The target was the HTH cro/C1-type domain-containing protein from Bacilli.

Target sequence: MSPIDLHNIGRKIKEARLGNKKTQQQIADECGISKSMLSKIENGQTSSAVATLSKISEALEVPLAWVLDDHPETDIVMLPKAERQFTVGNESMGYSYELLANRSKFSSIEPTIVHVTPKDDNLRHEPYTHSQEEFIYILDGSIYLLYDEERHFMEAGDSAYFKGTKPHLFVPVENKEAKVLTIFIS

Starting nanobody, numbered sequentially along its chain: QVQLQESGGGLVQAGGSLRLSCAASGSIYRFISVGWYRQAPGKQRELVAHSIGNDVTKYADSVKGRFTISRDNAKNTVYLQMNSLKPEDTAVYYCNALIQIRGDEVGDYWGQGTQVTVSS

Co-folded model of the target and the binder:
Amino acid sequence: MSPIDLHNIGRKIKEARLGNKKTQQQIADECGISKSMLSKIENGQTSSAVATLSKISEALEVPLAWVLDDHPETDIVMLPKAERQFTVGNESMGYSYELLANRSKFSSIEPTIVHVTPKDDNLRHEPYTHSQEEFIYILDGSIYLLYDEERHFMEAGDSAYFKGTKPHLFVPVENKEAKVLTIFIS
Amino acid sequence: QVQLQESGGGLVQAGGSLRLSCAASGSIYRFISVGWYRQAPGKQRELVAHSIGNDVTKYADSVKGRFTISRDNAKNTVYLQMNSLKPEDTAVYYCNALIQIRGDEVGDYWGQGTQVTVSS
Repeated sequence: MSPIDLHNIGRKIKEARLGNKKTQQQIADECGISKSMLSKIENGQTSSAVATLSKISEALEVPLAWVLDDHPETDIVMLPKAERQFTVGNESMGYSYELLANRSKFSSIEPTIVHVTPKDDNLRHEPYTHSQEEFIYILDGSIYLLYDEERHFMEAGDSAYFKGTKPHLFVPVENKEAKVLTIFIS
Repeated sequence: QVQLQESGGGLVQAGGSLRLSCAASGSIYRFISVGWYRQAPGKQRELVAHSIGNDVTKYADSVKGRFTISRDNAKNTVYLQMNSLKPEDTAVYYCNALIQIRGDEVGDYWGQGTQVTVSS
């Protein structure tokens, strides 16, 4: 029997609430719990009784079984290179990326190729954070990984695995382009 | 810069069928939830169909058994199959989606609408 994934359950609850266009206070009131308790549940910070999860799922009009289900919808996801979409996140930041897999259901990974383009690197803005862990592999070129204000040189073939909750940034080396395989891990 | 664009609206006789499409442009990781809303002249916008994840659907009572929401996540497209149309279904239909862009970035997006007119 696999352990219950509190973060996945919490994420599903939050997403169902947002999809139903409800506030935390509205759902908490309906369930007879505090807003603080619902927030902790949504963030995966506390376990809750089955009876509580049942009330939440009923208020959100989703089956409890769906809230507890972490099974992927399909066994395989394929994205041919010719069908990739490029996104320019912010041209002044020097990043763009290609999504390498779409998901039809919750999944543990989000793989991309990040294109580090140095043309306006003096416009590089803030390091960023996210809740996922991150694996990177340098496909081409070199970068400095700026991680929690420390600078780490990386070149093609190098990899790193780190918590995304610390501020981090890919910085071009010698004003040259780089490509980084990046996987967010939930 | 995600945008939703509806298509497939138009004029149809009562009892007929239409299939609405809603294509999302831009690189998105997944649809979290999708929905179709409608607004008839002088009325408030109302939910027609809603899908959370890929498994959970909800329909307005007035359309149950006649309308089916679906999606093609690989093509980033949401559909509304409308059968047995009635003059009361005449409205502007809007696509809505809660979308995960990348990592923790989530947005709530609306299309500009497509007119459906059902003649008696």

All structures and binding outcomes described here were computational predictions, and none was measured.

## Trial 1: I32F

With I32F in CDR1, the modelled interface deteriorated relative to the template, the best design so far and at this point the starting nanobody. Binder Ile32 had rested against Glu15 on a target helix. The variant could not be placed reliably, so its contacts were unknown, but a rigid ring may have fitted less well than the compact isoleucine.

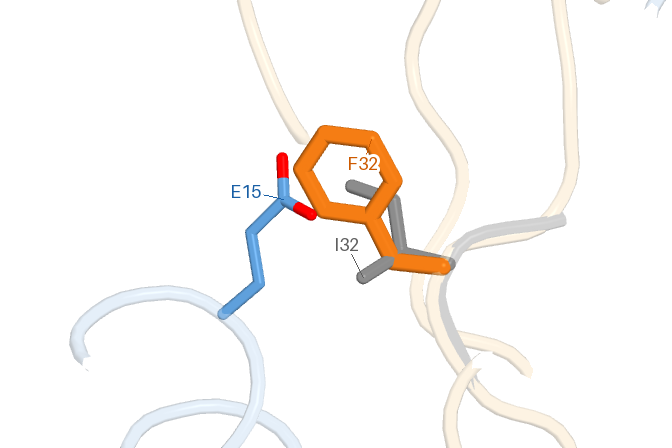
I32F is laid onto the template's pose near target Glu15, with the old side chain gray, the new one orange and target residues blue. The close-ups each come from a single predicted structure, whose polar contacts are dashed; the text goes by what most predictions agree on, which may be fewer bonds.

## Trial 2: D104M

The CDR3 mutation D104M came out far behind in the prediction. Binder Asp104 had formed a hydrogen bond with Ser131 in a target loop, and the variant had no dependable pose. Methionine is a poor substitute for a carboxylate as a hydrogen-bond acceptor, which may explain the loss.

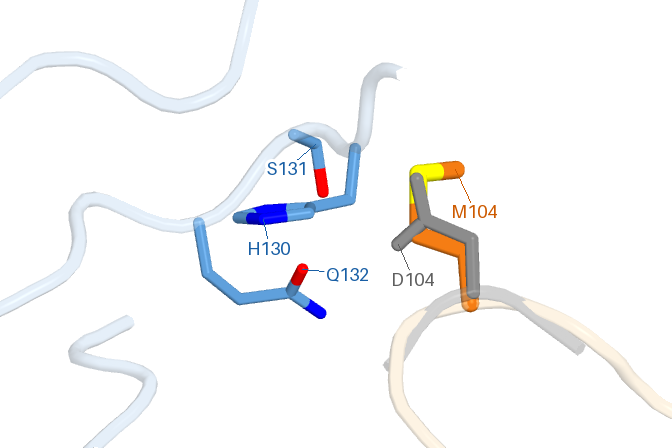
D104M is overlaid on the template's pose beside target His130, Ser131 and Gln132.

## Trial 3: D104F

Under D104F, the modelled interface deteriorated sharply, and the binder's placement was uncertain. Phenylalanine, like methionine, could not reproduce the aspartate's bond to target Ser131. Since a flexible and an aromatic hydrophobe had both fared badly, this position probably needed a short polar side chain.

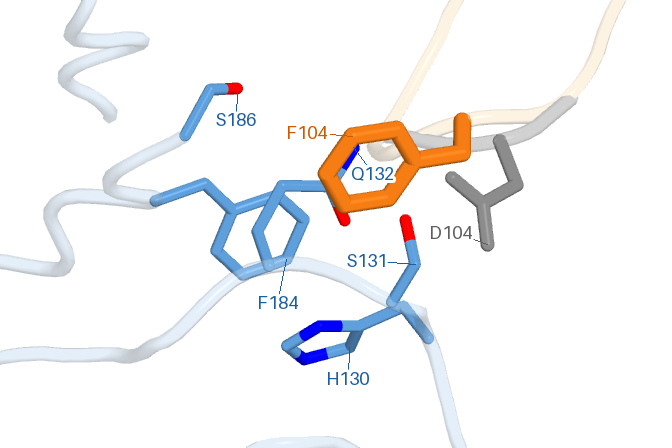
D104F is superimposed on the template's pose near target His130, Ser131, Gln132 and Phe184.

## Trial 4: I32H

I32H finished far behind the template in the prediction. Histidine could in principle have offered a hydrogen bond to target Glu15, which the isoleucine merely lay against, yet no credible complex emerged. Together with I32F, this suggested that a flat ring, polar or not, suited the site poorly.

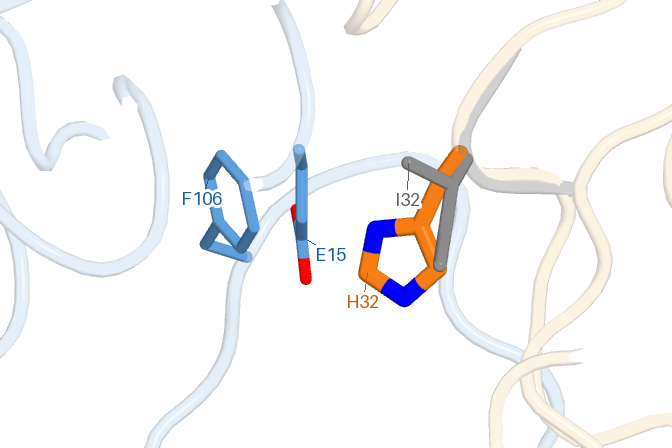
I32H is shown on the template's pose with target Glu15 and Phe106.

## Trial 5: R30S, I32L and R102G

Combining R30S and I32L in CDR1 with R102G in CDR3 made the modelled interface deteriorate greatly. Binder Arg30 had formed a salt bridge with target Glu15, although it also lay near the like charges of target Arg11 and Arg103. Binder Ile32 had touched Glu15, and Arg102 had lain against the target's strand residues Tyr97 and Phe184. Glycine removed that long side chain altogether, but the variant's pose was unresolved and no single mutation could be blamed.

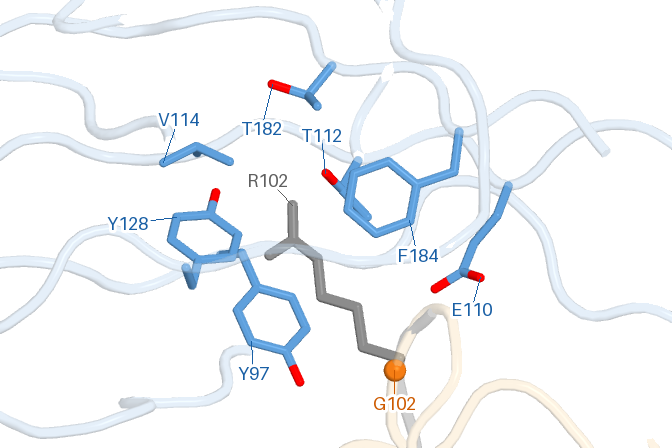
R102G is laid onto the template's pose among target residues including Tyr97, Tyr128 and Phe184.

## Trial 6: H50E

H50E, in CDR2, came out behind in the prediction. Binder His50 had nestled against target Gly19 and Asn20 and hydrogen-bonded to the Gly19 backbone. No trustworthy pose was obtained with glutamate, which lacks the ring and, when charged, cannot donate a hydrogen bond. Either difference could have mattered.

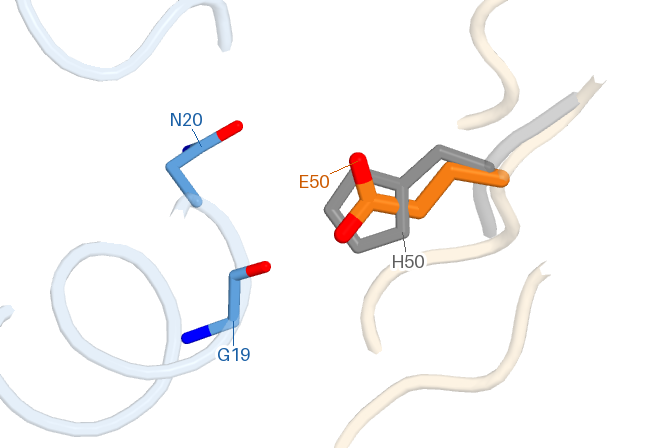
H50E is overlaid on the template's pose next to target Gly19 and Asn20.

## Trial 7: Y29W

The CDR1 mutation Y29W left the modelled interface essentially unchanged, and the template was retained. Binder Tyr29 had contacted target Leu99 and Arg103. Tryptophan kept Leu99, reached Ala101 and Glu110, and met Arg103 through a hydrogen bond between backbones. Elsewhere, binder Asp55 came near the like charge of target Glu73, possibly offsetting any benefit from the larger ring.

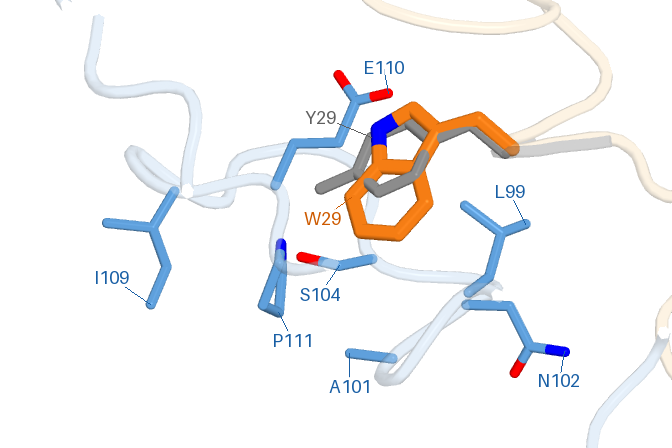
Y29W is shown with target residues including Leu99, Ala101 and Glu110.

## Trial 8: L98K

With L98K in CDR3, the design fell far behind in the prediction. Binder Leu98 had made a hydrophobic contact with target Leu18, whereas the lysine variant found no convincing placement. A charged amine was probably costly against this nonpolar patch, particularly with target Lys21 nearby.

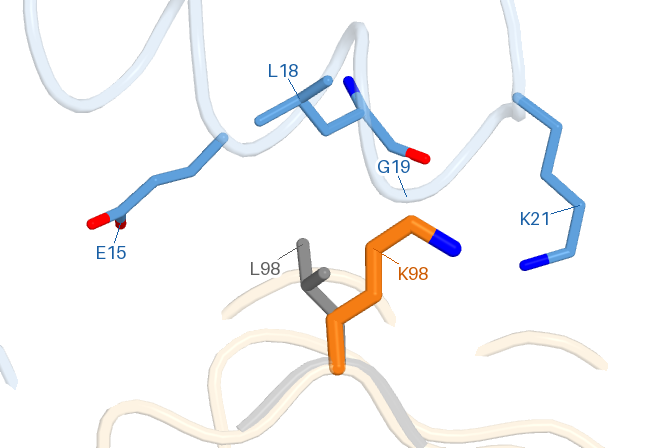
L98K is superimposed on the template's pose near target Glu15, Leu18, Gly19 and Lys21.

## Trial 9: I101L, E105Q and V106Y

When I101L, E105Q and V106Y were introduced together in CDR3, the modelled interface improved, and this variant became the template. None of the original residues had maintained contact with the target. Leu101 still did not, and Gln105 only grazed target Thr129 and His130. Tyr106, however, lay along target Lys14, Glu15 and Leu18 and hydrogen-bonded to Glu15.

Elsewhere, binder Asp55 gained contact with target Trp66, Leu98 with Glu15, and Gln100 formed a hydrogen bond to Arg103. Binder Arg30 lost both its salt bridge to target Glu15 and its unfavorable proximity to Arg11. A tyrosine can cover a helix with its ring while offering a hydroxyl to a carboxylate, which made it a plausible contributor, but the mutations were never tested separately.

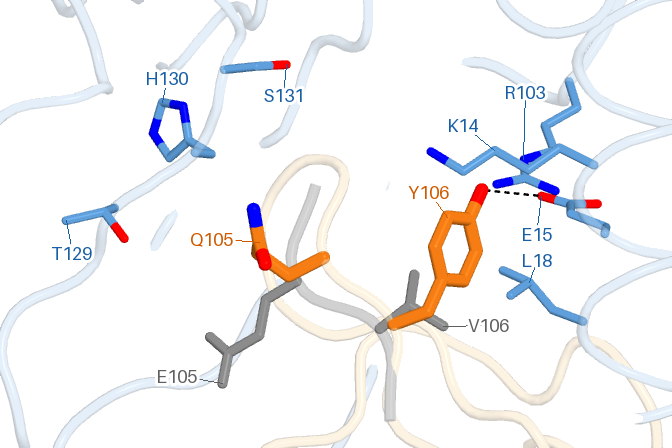
V106Y and E105Q are shown with the old binder laid onto the new pose, near target Lys14, Glu15, Leu18, Thr129 and His130.

## Trial 10: I52D

The modelled interface deteriorated severely with I52D in CDR2. Binder Ile52 had sat against target Ala16 and Trp66, and the variant could not be positioned with confidence. The likely cause was the cost of stripping water from a carboxylate to place it against hydrophobic side chains.

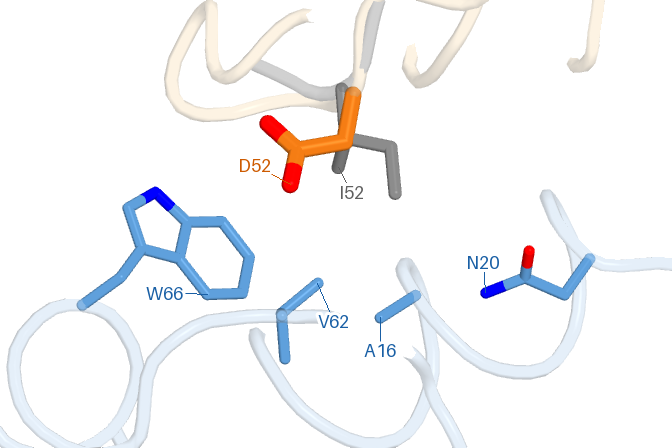
I52D is laid onto the template's pose beside target Ala16, Asn20, Val62 and Trp66.

## Trial 11: R30F

R30F came out ahead in the prediction and was carried forward. In the template, binder Arg30 had formed a salt bridge with target Glu110 while pressing against the similarly charged Arg103. The pose shifted, and Phe30 met target Gln85 instead. Binder Ser27 gained contact with target Phe86, and Ile28 touched Gln85 and made a backbone hydrogen bond with the Phe86 backbone. Binder Tyr29 gave up target Tyr97, Leu99 and a backbone hydrogen bond to Thr87. Relief of charge repulsion may have outweighed the lost salt bridge, although the movement of CDR1 complicated that reading.

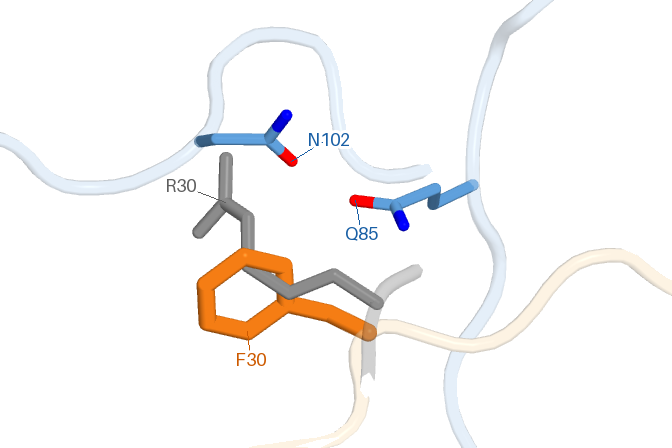
R30F is shown near target Gln85 and Asn102, with the old binder laid onto the new pose.

## Trial 12: F30S, V56T and L101A

The combination of F30S, V56T and L101A, one in each CDR, came out far behind in the prediction. In the template, binder Phe30 had contacted target Gln85, Val56 had rested on Pro63 and Trp66, and Leu101 had by then reached Val88. Each mutation reduced nonpolar surface, by shortening a side chain or by exchanging a methyl for a hydroxyl. That may have undermined the interface, but no reliable pose was found and the individual effects remained unknown.

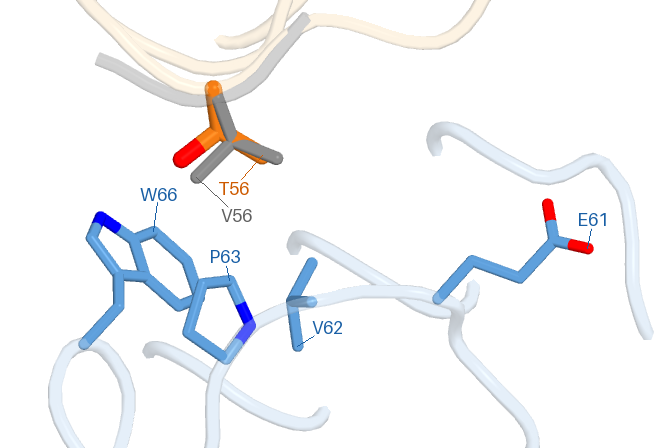
V56T is overlaid on the template's pose with target Glu61, Val62, Pro63 and Trp66.

## Trial 13: Q100N

Q100N, in CDR3, finished about level in the prediction and was not adopted. Like the glutamine, binder Asn100 lay against target Arg103 and hydrogen-bonded to it. Binder Asp104 recovered its bond to target Ser131, absent in this template, while Tyr29 lost a backbone hydrogen bond to Gln85. An amide of either length apparently served here.

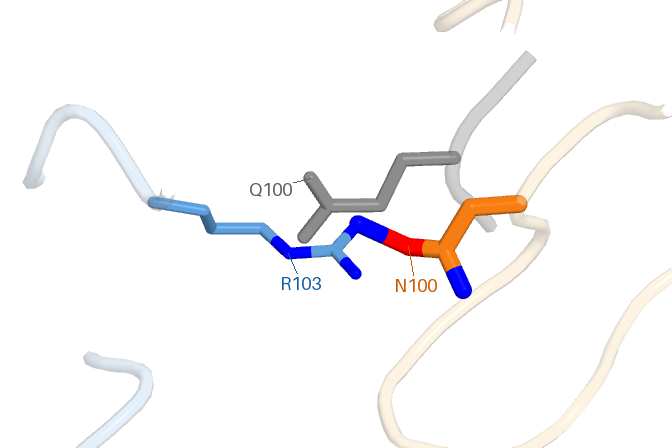
Q100N is shown beside target Arg103.

## Trial 14: I28T

After I28T in CDR1, the modelled interface was much as before, so the template stood. Binder Thr28 preserved the backbone pairing with target Phe86 but lost the isoleucine's contact with Gln85, and binder Tyr29 lost its backbone hydrogen bond to Gln85. These contacts with Gln85 therefore seemed to contribute little.

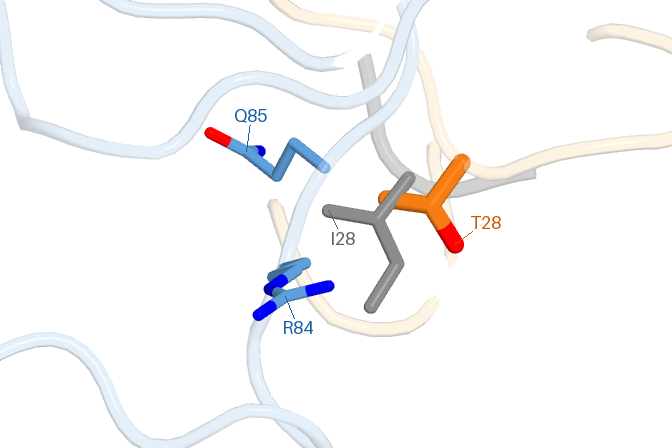
I28T is shown near target Arg84 and Gln85.

## Trial 15: Y29M

With Y29M, the modelled interface improved, and the variant replaced the template. Binder Tyr29 had touched target Thr87 and made a backbone hydrogen bond to Gln85. The pose shifted, and Met29 settled against the target's strand residues Tyr97, Leu99, Glu110 and Phe184. Binder Ser27 and Ile28 released target Gln85 and Phe86, while Arg102 gained a hydrogen bond to Tyr97 and contacts with His130 and Phe170. Flexible methionine may have fitted this largely hydrophobic surface better than a rigid ring, consistent with tryptophan bringing no gain, although that was tested on an earlier template.

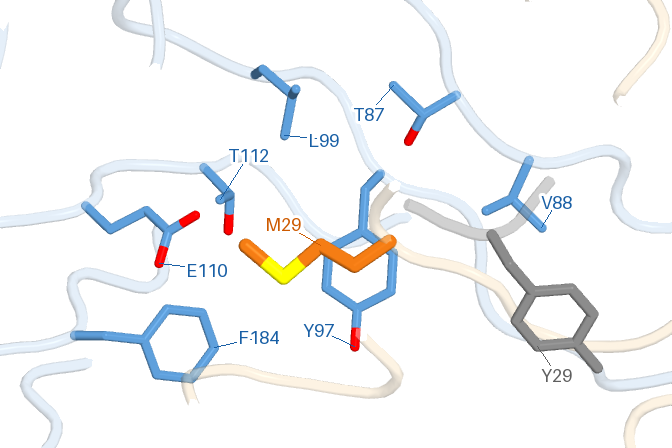
Y29M is shown with the old binder laid onto the new pose, among target residues including Thr87, Tyr97, Leu99, Glu110 and Phe184.

## The final design

The best design overall carried Y29M, R30F, I101L, E105Q and V106Y. It came out far ahead of the starting nanobody in the prediction, with a moderately confident modelled interface.

Final sequence: QVQLQESGGGLVQAGGSLRLSCAASGSIMFFISVGWYRQAPGKQRELVAHSIGNDVTKYADSVKGRFTISRDNAKNTVYLQMNSLKPEDTAVYYCNALIQLRGDQYGDYWGQGTQVTVSS

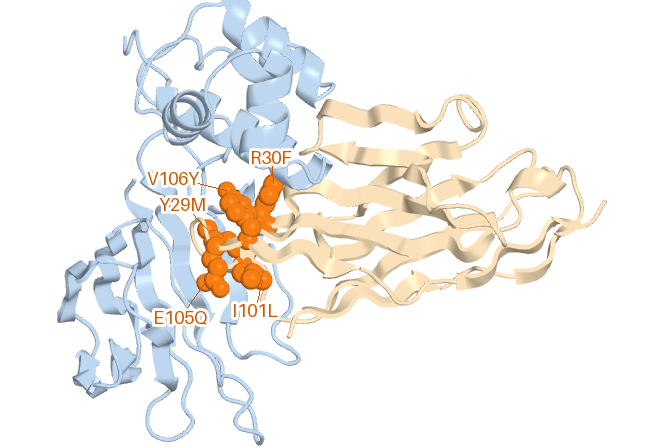
The final complex is shown with the target pale blue, the binder pale orange and side chains that differ from the start as orange spheres.

## What the target asked of a binder

On the target's helical surface, the predictions favored aliphatic binder residues: Ile32 against Glu15, Ile52 against Ala16 and Trp66, and Leu98 against Leu18. Binder His50 covered target Gly19 and Asn20, and Tyr106, never tested alone, supplied a ring and a hydrogen bond at Glu15. Binder Val56 lay on target Pro63 and Trp66, while untested salt bridges joined binder Lys58 to target Glu61 and Asp108 to Lys21.

On the strands and neighboring loops, the predictions favored a flexible hydrophobe at binder position 29 and phenylalanine over arginine at 30, which finally lay against target Leu99 and Arg103. They also favored a short polar acceptor at 104 for target Ser131, and accepted either amide at 100 for Arg103. Binder Arg102, changed only in combination, sat among target aromatics including Tyr95, Phe170 and Phe184 and formed a salt bridge with Glu134.

The predictions argued against rings at binder position 32, glutamate at 50, aspartate at 52, lysine at 98, hydrophobes at 104, and trimming several contacting side chains at once.